# Editing an antibody Fv against endolysin

The target, endolysin (residues written without a prefix): MDLNKKLVATGFAGALAAAATFIGPEEGLELKPYQDIGKVWTVCYGHTGKDVIPNKYYTQAACDALFKSDLWVSMSGVLRHTQGVTLPEPVLVSFTSFVYNVGENKFKTSTARSLLVQGKFVEACHQLPRWKFAAGLDCSVRANGCHGVWSRRLREEAYCMTGATSK

The starting Fv (heavy chain H: and light chain L:, each numbered sequentially): VH: QVQLVQSGSELKKPGASVKVSCKASGYTFSISNMNWVRQAPGQGLEWMGWITTWFPFPTYAQGFTGRFVFSLDTSVSTAYLQISSLKAEDTAVYYCARPKFRKKKGGEPPHYYTVWGQGTTVTVSS VL: DIQMTQSPSTLSASVGDRVTITCRASQSIYLNLAWYQQKPGKAPKLLIYKASNLQSGVPSRFSGSGSGTEFTLTISSLQPDDFATYYCQQYLVQRFTFGQGTKLEIK

Structure prediction before any mutation:
Amino acid sequence: MDLNKKLVATGFAGALAAAATFIGPEEGLELKPYQDIGKVWTVCYGHTGKDVIPNKYYTQAACDALFKSDLWVSMSGVLRHTQGVTLPEPVLVSFTSFVYNVGENKFKTSTARSLLVQGKFVEACHQLPRWKFAAGLDCSVRANGCHGVWSRRLREEAYCMTGATSK
Amino acid sequence: QVQLVQSGSELKKPGASVKVSCKASGYTFSISNMNWVRQAPGQGLEWMGWITTWFPFPTYAQGFTGRFVFSLDTSVSTAYLQISSLKAEDTAVYYCARPKFRKKKGGEPPHYYTVWGQGTTVTVSS
Amino acid sequence: DIQMTQSPSTLSASVGDRVTITCRASQSIYLNLAWYQQKPGKAPKLLIYKASNLQSGVPSRFSGSGSGTEFTLTISSLQPDDFATYYCQQYLVQRFTFGQGTKLEIK
Repeated sequence: MDLNKKLVATGFAGALAAAATFIGPEEGLELKPYQDIGKVWTVCYGHTGKDVIPNKYYTQAACDALFKSDLWVSMSGVLRHTQGVTLPEPVLVSFTSFVYNVGENKFKTSTARSLLVQGKFVEACHQLPRWKFAAGLDCSVRANGCHGVWSRRLREEAYCMTGATSK
Repeated sequence: QVQLVQSGSELKKPGASVKVSCKASGYTFSISNMNWVRQAPGQGLEWMGWITTWFPFPTYAQGFTGRFVFSLDTSVSTAYLQISSLKAEDTAVYYCARPKFRKKKGGEPPHYYTVWGQGTTVTVSS
Repeated sequence: DIQMTQSPSTLSASVGDRVTITCRASQSIYLNLAWYQQKPGKAPKLLIYKASNLQSGVPSRFSGSGSGTEFTLTISSLQPDDFATYYCQQYLVQRFTFGQGTKLEIK
């Protein structure tokens, strides 16, 4: 591994650890697959995809491996679409959490991504609460049964702001 | 009943190292974060950081990046705080503390501490 | 970091008094506030979580209120066992900061 790759890998590993400590509690852990509000098969720390096997009990070790992989994918997605700008770690972690939850494609086309590339971190952080819908329902309305989606956006915004306003 | 039992008090000279242990018992060593909290004599509580069992990279509060190292040994359900190059200002009571177990996805993360160790006094004097 | 400021730093009161301790956050933490009681030589004990929810086993004379940036802990009728130091803590986001504490002393 050359020096540049080693330096990137070291910084990326540290940021992945920060992301794990933020996202793990947000996703929770479920060893048996279930369907979320959008009827998507989900297991472990919010893992989805064709590899989810309904009615299979997953081990803790299997869930941890999926979590590490999903974190890497999500953070890489944020970095791929914010080239040319260095994100403060809380900003990177918050948008990694966002991408982990809603997917890379939505981030790629978002106003938040455009603001990040311009270095407008405060403005980008404030975009997070706008992502308050799941399965067509406004999650800021408690009666819709998905308030956790909106409250997560608020925590992501709050953490993002700690990095965006540092100094 | 989850309990956290810490190692005994330590008297050290400046420049030495200390390793405080925090052993969990009464419930499986959890996937919850283990937190460290410092309290200097006559002072308030100060969050030092945390380490998780799923992804054992510690997170340190500002001012605790350097001489302070968190680690875990899940085989004996024990968390550790190591302080190197001890200074007089490291004299304090050090607590381990943990949040309530995560109950389900979608709830607020419970980062308040329902279980505390008894504290370990580290005294650094010449 | 989100800074937490308590007032007063010290409070003198008599048994039977109603006392109120205030905690302010440097930015909104919504309801993500906990209160702890600490007696000399002991670890802190959780009293209140989510601003107003009483932890199991805590006497009903303790109550919490507030949201956003301003929070209060109230003891409705002070008992001898309540002379201690009280801390608030935000847990919305790391770093999970504490207030500097309020020492409640016997008058």

No binding was measured; every structure and outcome here is a computed prediction.

## The heavy loops and the light-chain edge

Neither H:T52 in CDR-H2 nor H:R102 in CDR-H3 has a steady hold on the target. How does H:T52N+H:R102K alter the interaction?

Prediction: It is greatly enhanced, and this design becomes the incumbent, the base for further edits. The pose shifts, taking H:W54 off G24 and P25. H:N52 hydrogen-bonds to T21 and the A17 backbone, while H:K102 bonds to the backbone of P25, E26 and L29. These polar contacts may explain the gain, though the two edits cannot be separated here.

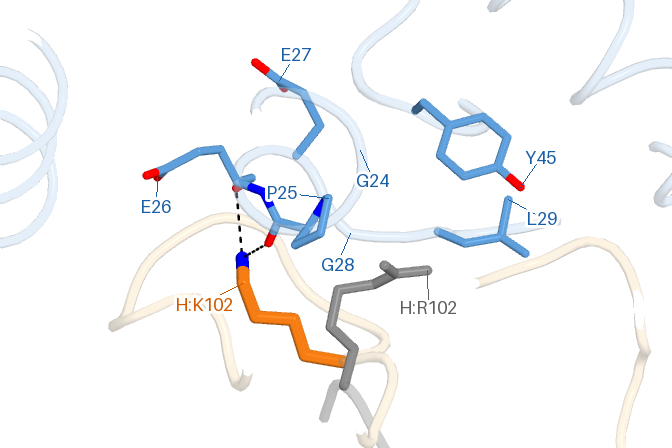
H:R102K beside target residues G24 to L29 and Y45, with the old side chain gray, the new one orange and the target's residues blue. Here and below, any dashes link polar atoms that lie close in one sampled model; the text counts only contacts that most of the models share.

H:K103 only grazes G28, L29 and E30, while L:L92 in CDR-L3 rests against the helical R155 and A158. Does H:K103R+L:L92E favour binding or disfavour it?

Prediction: It strongly disfavours it, and the incumbent stays. H:R103 remains peripheral, and L:E92 merely brushes L154 and R155. Glutamate forms no salt bridge with that arginine, so it probably gives up leucine's nonpolar packing for little return.

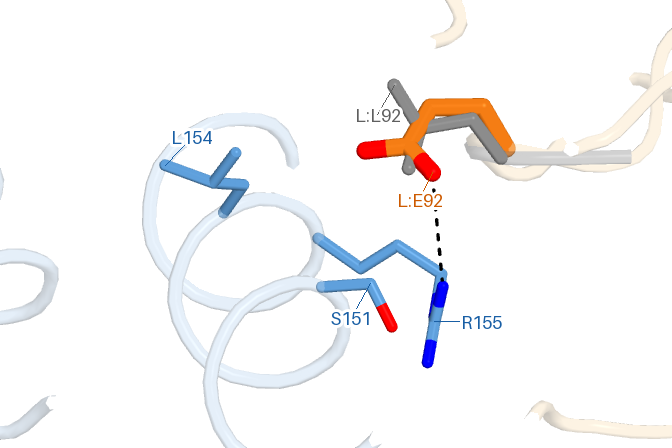
L:L92E near S151, L154 and R155, with the old binder laid onto the new pose.

H:T28 in CDR-H1 lies against Q60, and H:F57 in CDR-H2 covers A13 and G14. Does H:T28S+H:F57Q help or hurt?

Prediction: Neither, so the edits are not kept. Serine and glutamine touch the same residues as their predecessors, which suggests that this patch of small helical residues does not require an aromatic ring.

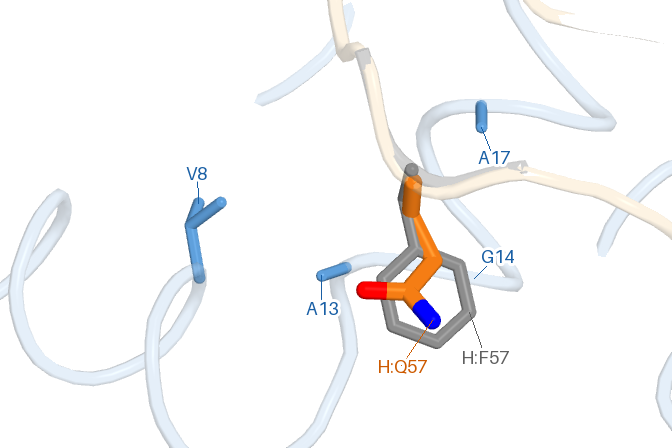
H:F57Q with V8, A13, G14 and A17.

H:F57M+L:L92G replaces the same ring over A13 and G14, along with the leucine on R155 and A158. Does this design retain less predicted affinity than the incumbent?

Prediction: Yes, it retains less and is set aside. H:M57 still finds A13 and A17, but L:G92 makes no lasting contact, and L:Y30 and L:V93 lose L154 and A158 respectively. Removing the leucine side chain plausibly loosens this whole edge.

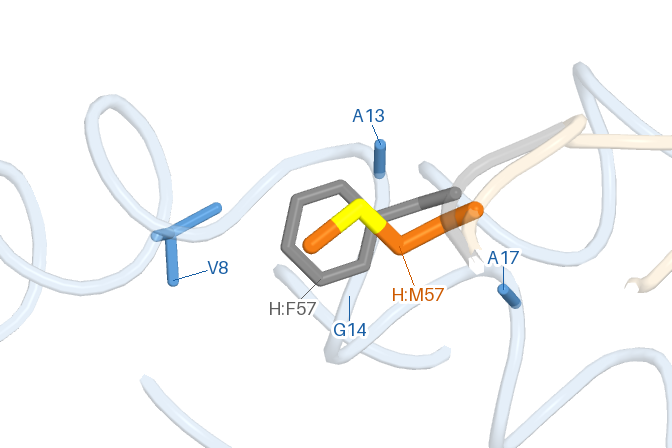
H:F57M with V8, A13, G14 and A17.

## The CDR-H2 aromatics and CDR-L3

H:W54 nestles among A20, Y45, D64 and F67, hydrogen-bonding to Y45 and D64, while L:L92 meets R155 and A158. Would dropping H:W54D+L:L92A mean missing a better binder?

Prediction: No, drop it; modelled binding declines sharply. No reliable pose emerges, so there are no new contacts to read. Aspartate would remove a broad ring and put negative charge near D64, but the shortened side chain at L:92 may contribute too.

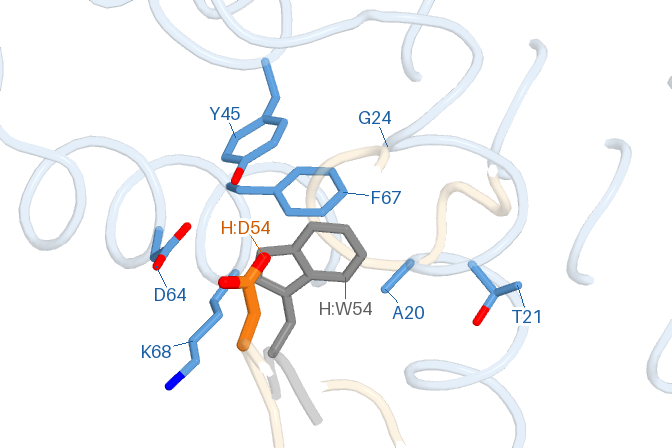
H:W54D laid onto the earlier design's pose, among A20, Y45, D64, F67 and K68.

H:I31 skims L29, Y45 and Q60, whereas L:Q94 hydrogen-bonds to Y159 and the A18 backbone. Is H:I31V+L:Q94P going to bind worse?

Prediction: No, about equally, and the incumbent stands. H:V31 is just as marginal, and L:P94 lies against F22 and Y159. Proline's contact with these aromatic rings may offset the lost hydrogen bonds.

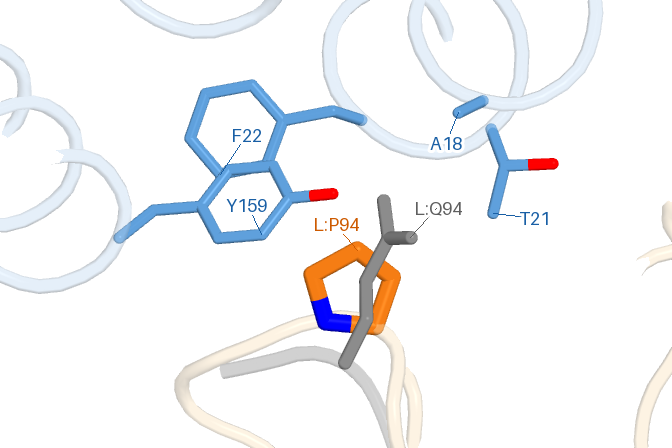
L:Q94P with A18, T21, F22 and Y159.

H:F55 occupies a largely nonpolar patch formed by L7, L16, A17, A20, K68 and L71, and L:V93 touches A158, Y159 and T162. What does H:F55P+L:V93L do to the interaction?

Prediction: It is greatly diminished, and neither edit is kept. H:P55 reaches only A17, L:L93 makes just glancing contact, and H:W54 loses its bond to D64. Proline probably leaves the patch unfilled and may distort the loop, while leucine may fit poorly at L:93.

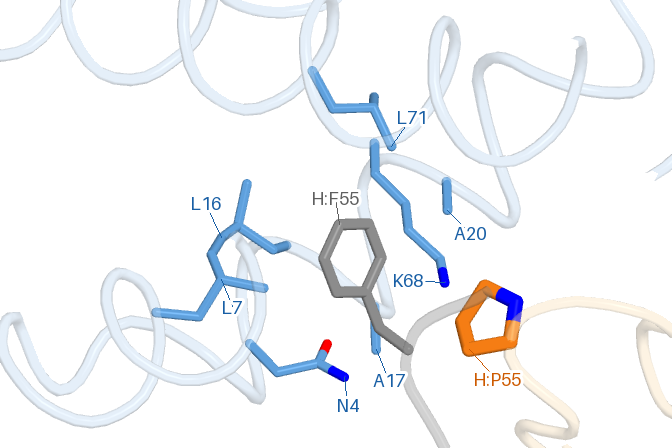
H:F55P with L7, L16, A17, A20, K68 and L71.

## CDR-H3 and the surface around T21 and P25

H:P109 sits on P25, E26 and R155, and L:Q94 bonds to A18 and Y159. Is binding favoured or disfavoured by H:P109E+L:Q94I?

Prediction: Heavily disfavoured, so the incumbent remains. H:E109 leaves proline's partners to hydrogen-bond with H147 and S151, and H:F101 loses G24 and Y45. L:I94 contacts A18, T21, F22 and Y159. Since L:94 has already tolerated a nonpolar residue, a displaced CDR-H3 is the likelier cause.

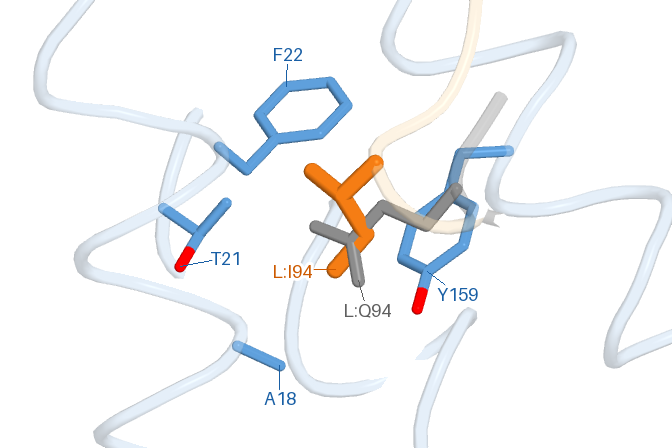
L:Q94I with A18, T21, F22 and Y159.

H:F101 spans G24, P25, G28, L29 and Y45, while H:E108 scarcely reaches R155. Does H:F101I+H:E108Y help or hurt?

Prediction: It does neither and is not carried forward. H:I101 keeps only P25 and G28, and H:Y108 brushes S151 and R155. New hydrogen bonds from the backbone of H:W54 to K68, and from that of H:G107 to R155, may compensate for the reduced packing.

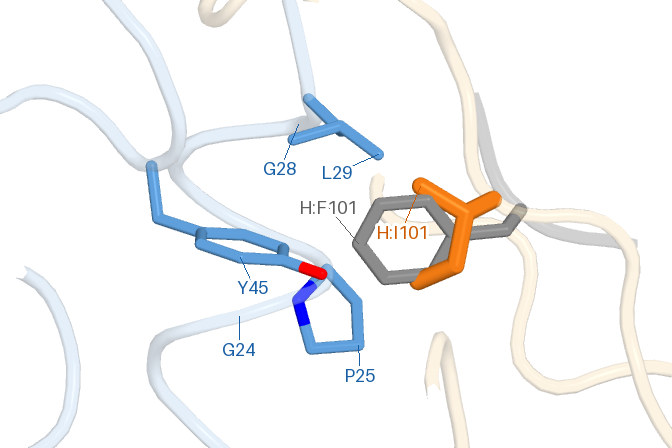
H:F101I with G24, P25, G28, L29 and Y45.

H:N52 bonds to A17 and T21, and H:F55 fills the patch around L16 and L71. Is H:N52W+H:F55L expected to hold less affinity than the incumbent?

Prediction: Yes, it holds less and is discarded. H:W52 leans on T21 and P25 without asparagine's hydrogen bonds, and H:L55 reaches only A17 and A20. Either loss could account for the decline.

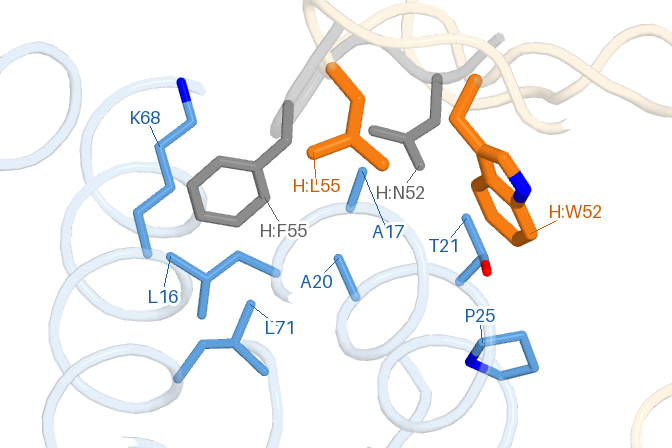
H:N52W+H:F55L with L16, A17, A20, T21, P25 and L71.

H:N33 in CDR-H1 hydrogen-bonds to T21, and H:K102 to the backbone of P25, E26 and L29. Would skipping H:N33P+H:K102R mean overlooking a better binder?

Prediction: No, it binds about the same, and the incumbent is unchanged. H:P33 hardly meets T21, and the restored H:R102 has no stable contact. Those bonds seem dispensable, which points to H:T52N as the main source of the first gain without proving it.

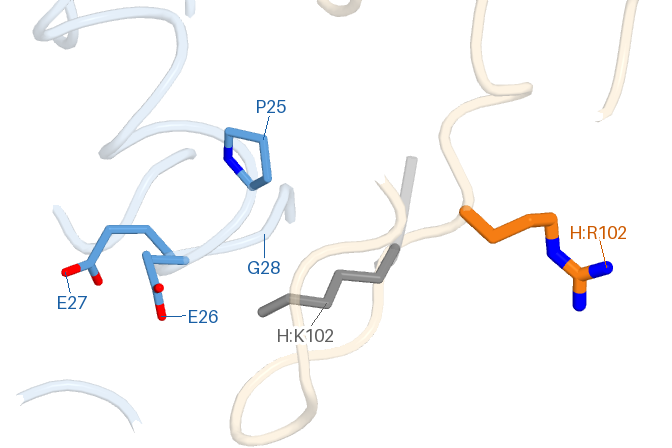
H:K102R with P25, E26, E27 and G28.

## The target's last helix and the heavy loops

H:K103 lies at the fringe of G28, L29 and E30, and L:V93 rests on A158, Y159 and T162. Will H:K103R+L:V93A bind the target worse?

Prediction: No, better, and it becomes the incumbent. H:R103 forms a backbone-to-backbone hydrogen bond with L29. L:A93 keeps only T162, but L:Y30 gains A158 and L:L92 gains T162, so the smaller residue may let its neighbours settle against the helix. Neither edit is tested alone, although arginine's presence here suggests that L:L92E drove the earlier decline.

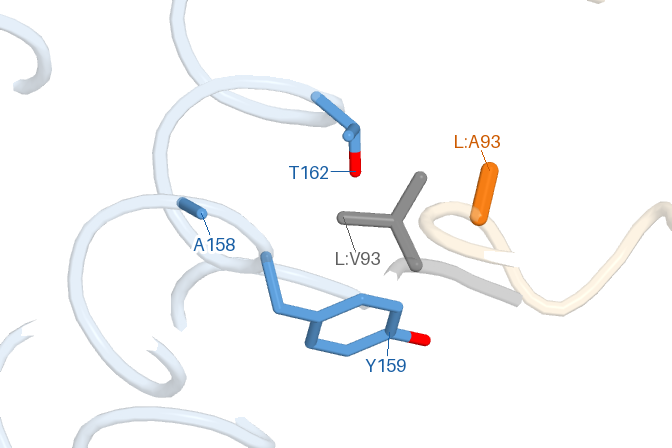
L:V93A with A158, Y159 and T162.

H:F29 makes no consistent target contact, while H:N52 still bonds to A17 and T21. How does H:F29Y+H:N52L change the interaction?

Prediction: It is much diminished, and the incumbent stays. H:Y29 also stays clear of the target, H:L52 touches T21 without bonding, and H:W54 loses its hydrogen bonds to Y45 and D64. Leucine is close to asparagine in size, so the missing polar amide is the likely problem.

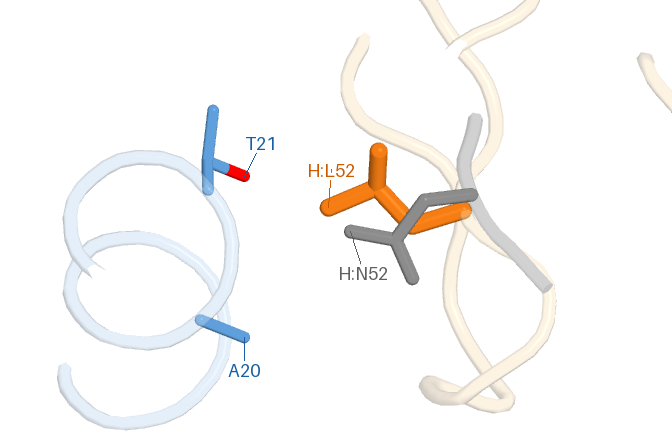
H:N52L near A20 and T21, with the old binder laid onto the new pose.

H:F55 now contacts L16, A17, A20, K68 and L71, and H:P109 contacts P25, E26 and R155. Does H:F55W+H:P109Y favour binding or disfavour it?

Prediction: It disfavours it by a wide margin and is not adopted. H:W55 loses only A20 and H:Y109 keeps proline's partners, so the local contacts explain little. Elsewhere, L:L92 and L:A93 lose T162, and L:K50 approaches the like-charged R142. The larger rings may push the Fv out of its fit.

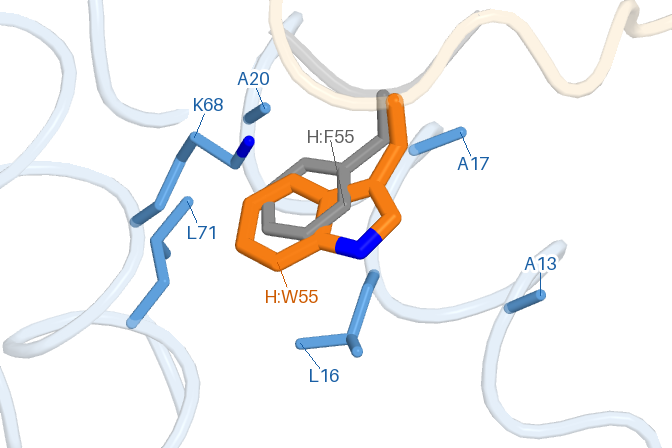
H:F55W with A13, L16, A17, A20, K68 and L71.

## The whole interface

The best design carries H:T52N+H:R102K+H:K103R+L:V93A. Its interface is confidently modelled, and it is predicted to bind far better than the starting Fv.

Its sequence: VH: QVQLVQSGSELKKPGASVKVSCKASGYTFSISNMNWVRQAPGQGLEWMGWINTWFPFPTYAQGFTGRFVFSLDTSVSTAYLQISSLKAEDTAVYYCARPKFKRKKGGEPPHYYTVWGQGTTVTVSS VL: DIQMTQSPSTLSASVGDRVTITCRASQSIYLNLAWYQQKPGKAPKLLIYKASNLQSGVPSRFSGSGSGTEFTLTISSLQPDDFATYYCQQYLAQRFTFGQGTKLEIK

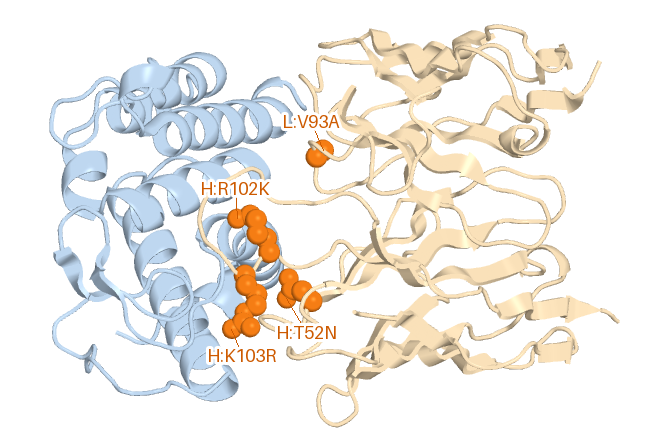
The final complex, with the target pale blue, the binder pale orange and the side chains that differ from the start as orange spheres.

What does this target want from a binder?

Because the edits come in pairs, the preference at any one position is an inference. The predictions favour a CDR-H2 with a small polar amide at H:52 for A17 and T21, tryptophan at H:54 for Y45 and D64, and phenylalanine at H:55 for the nonpolar patch around L16 and L71. They also favour proline at H:109 against P25, E26 and R155, leucine at L:92 on the helix bearing A158, and a small alanine at L:93 together with arginine at H:103.

H:28, H:31, H:33, H:57, H:101, H:102, H:108 and L:94 each accept at least one alternative with little predicted change. The modelling argues against nonpolar replacements at H:52, aspartate at H:54, smaller or larger side chains at H:55, acidic or bulky ones at H:109, and a shortened or charged residue at L:92.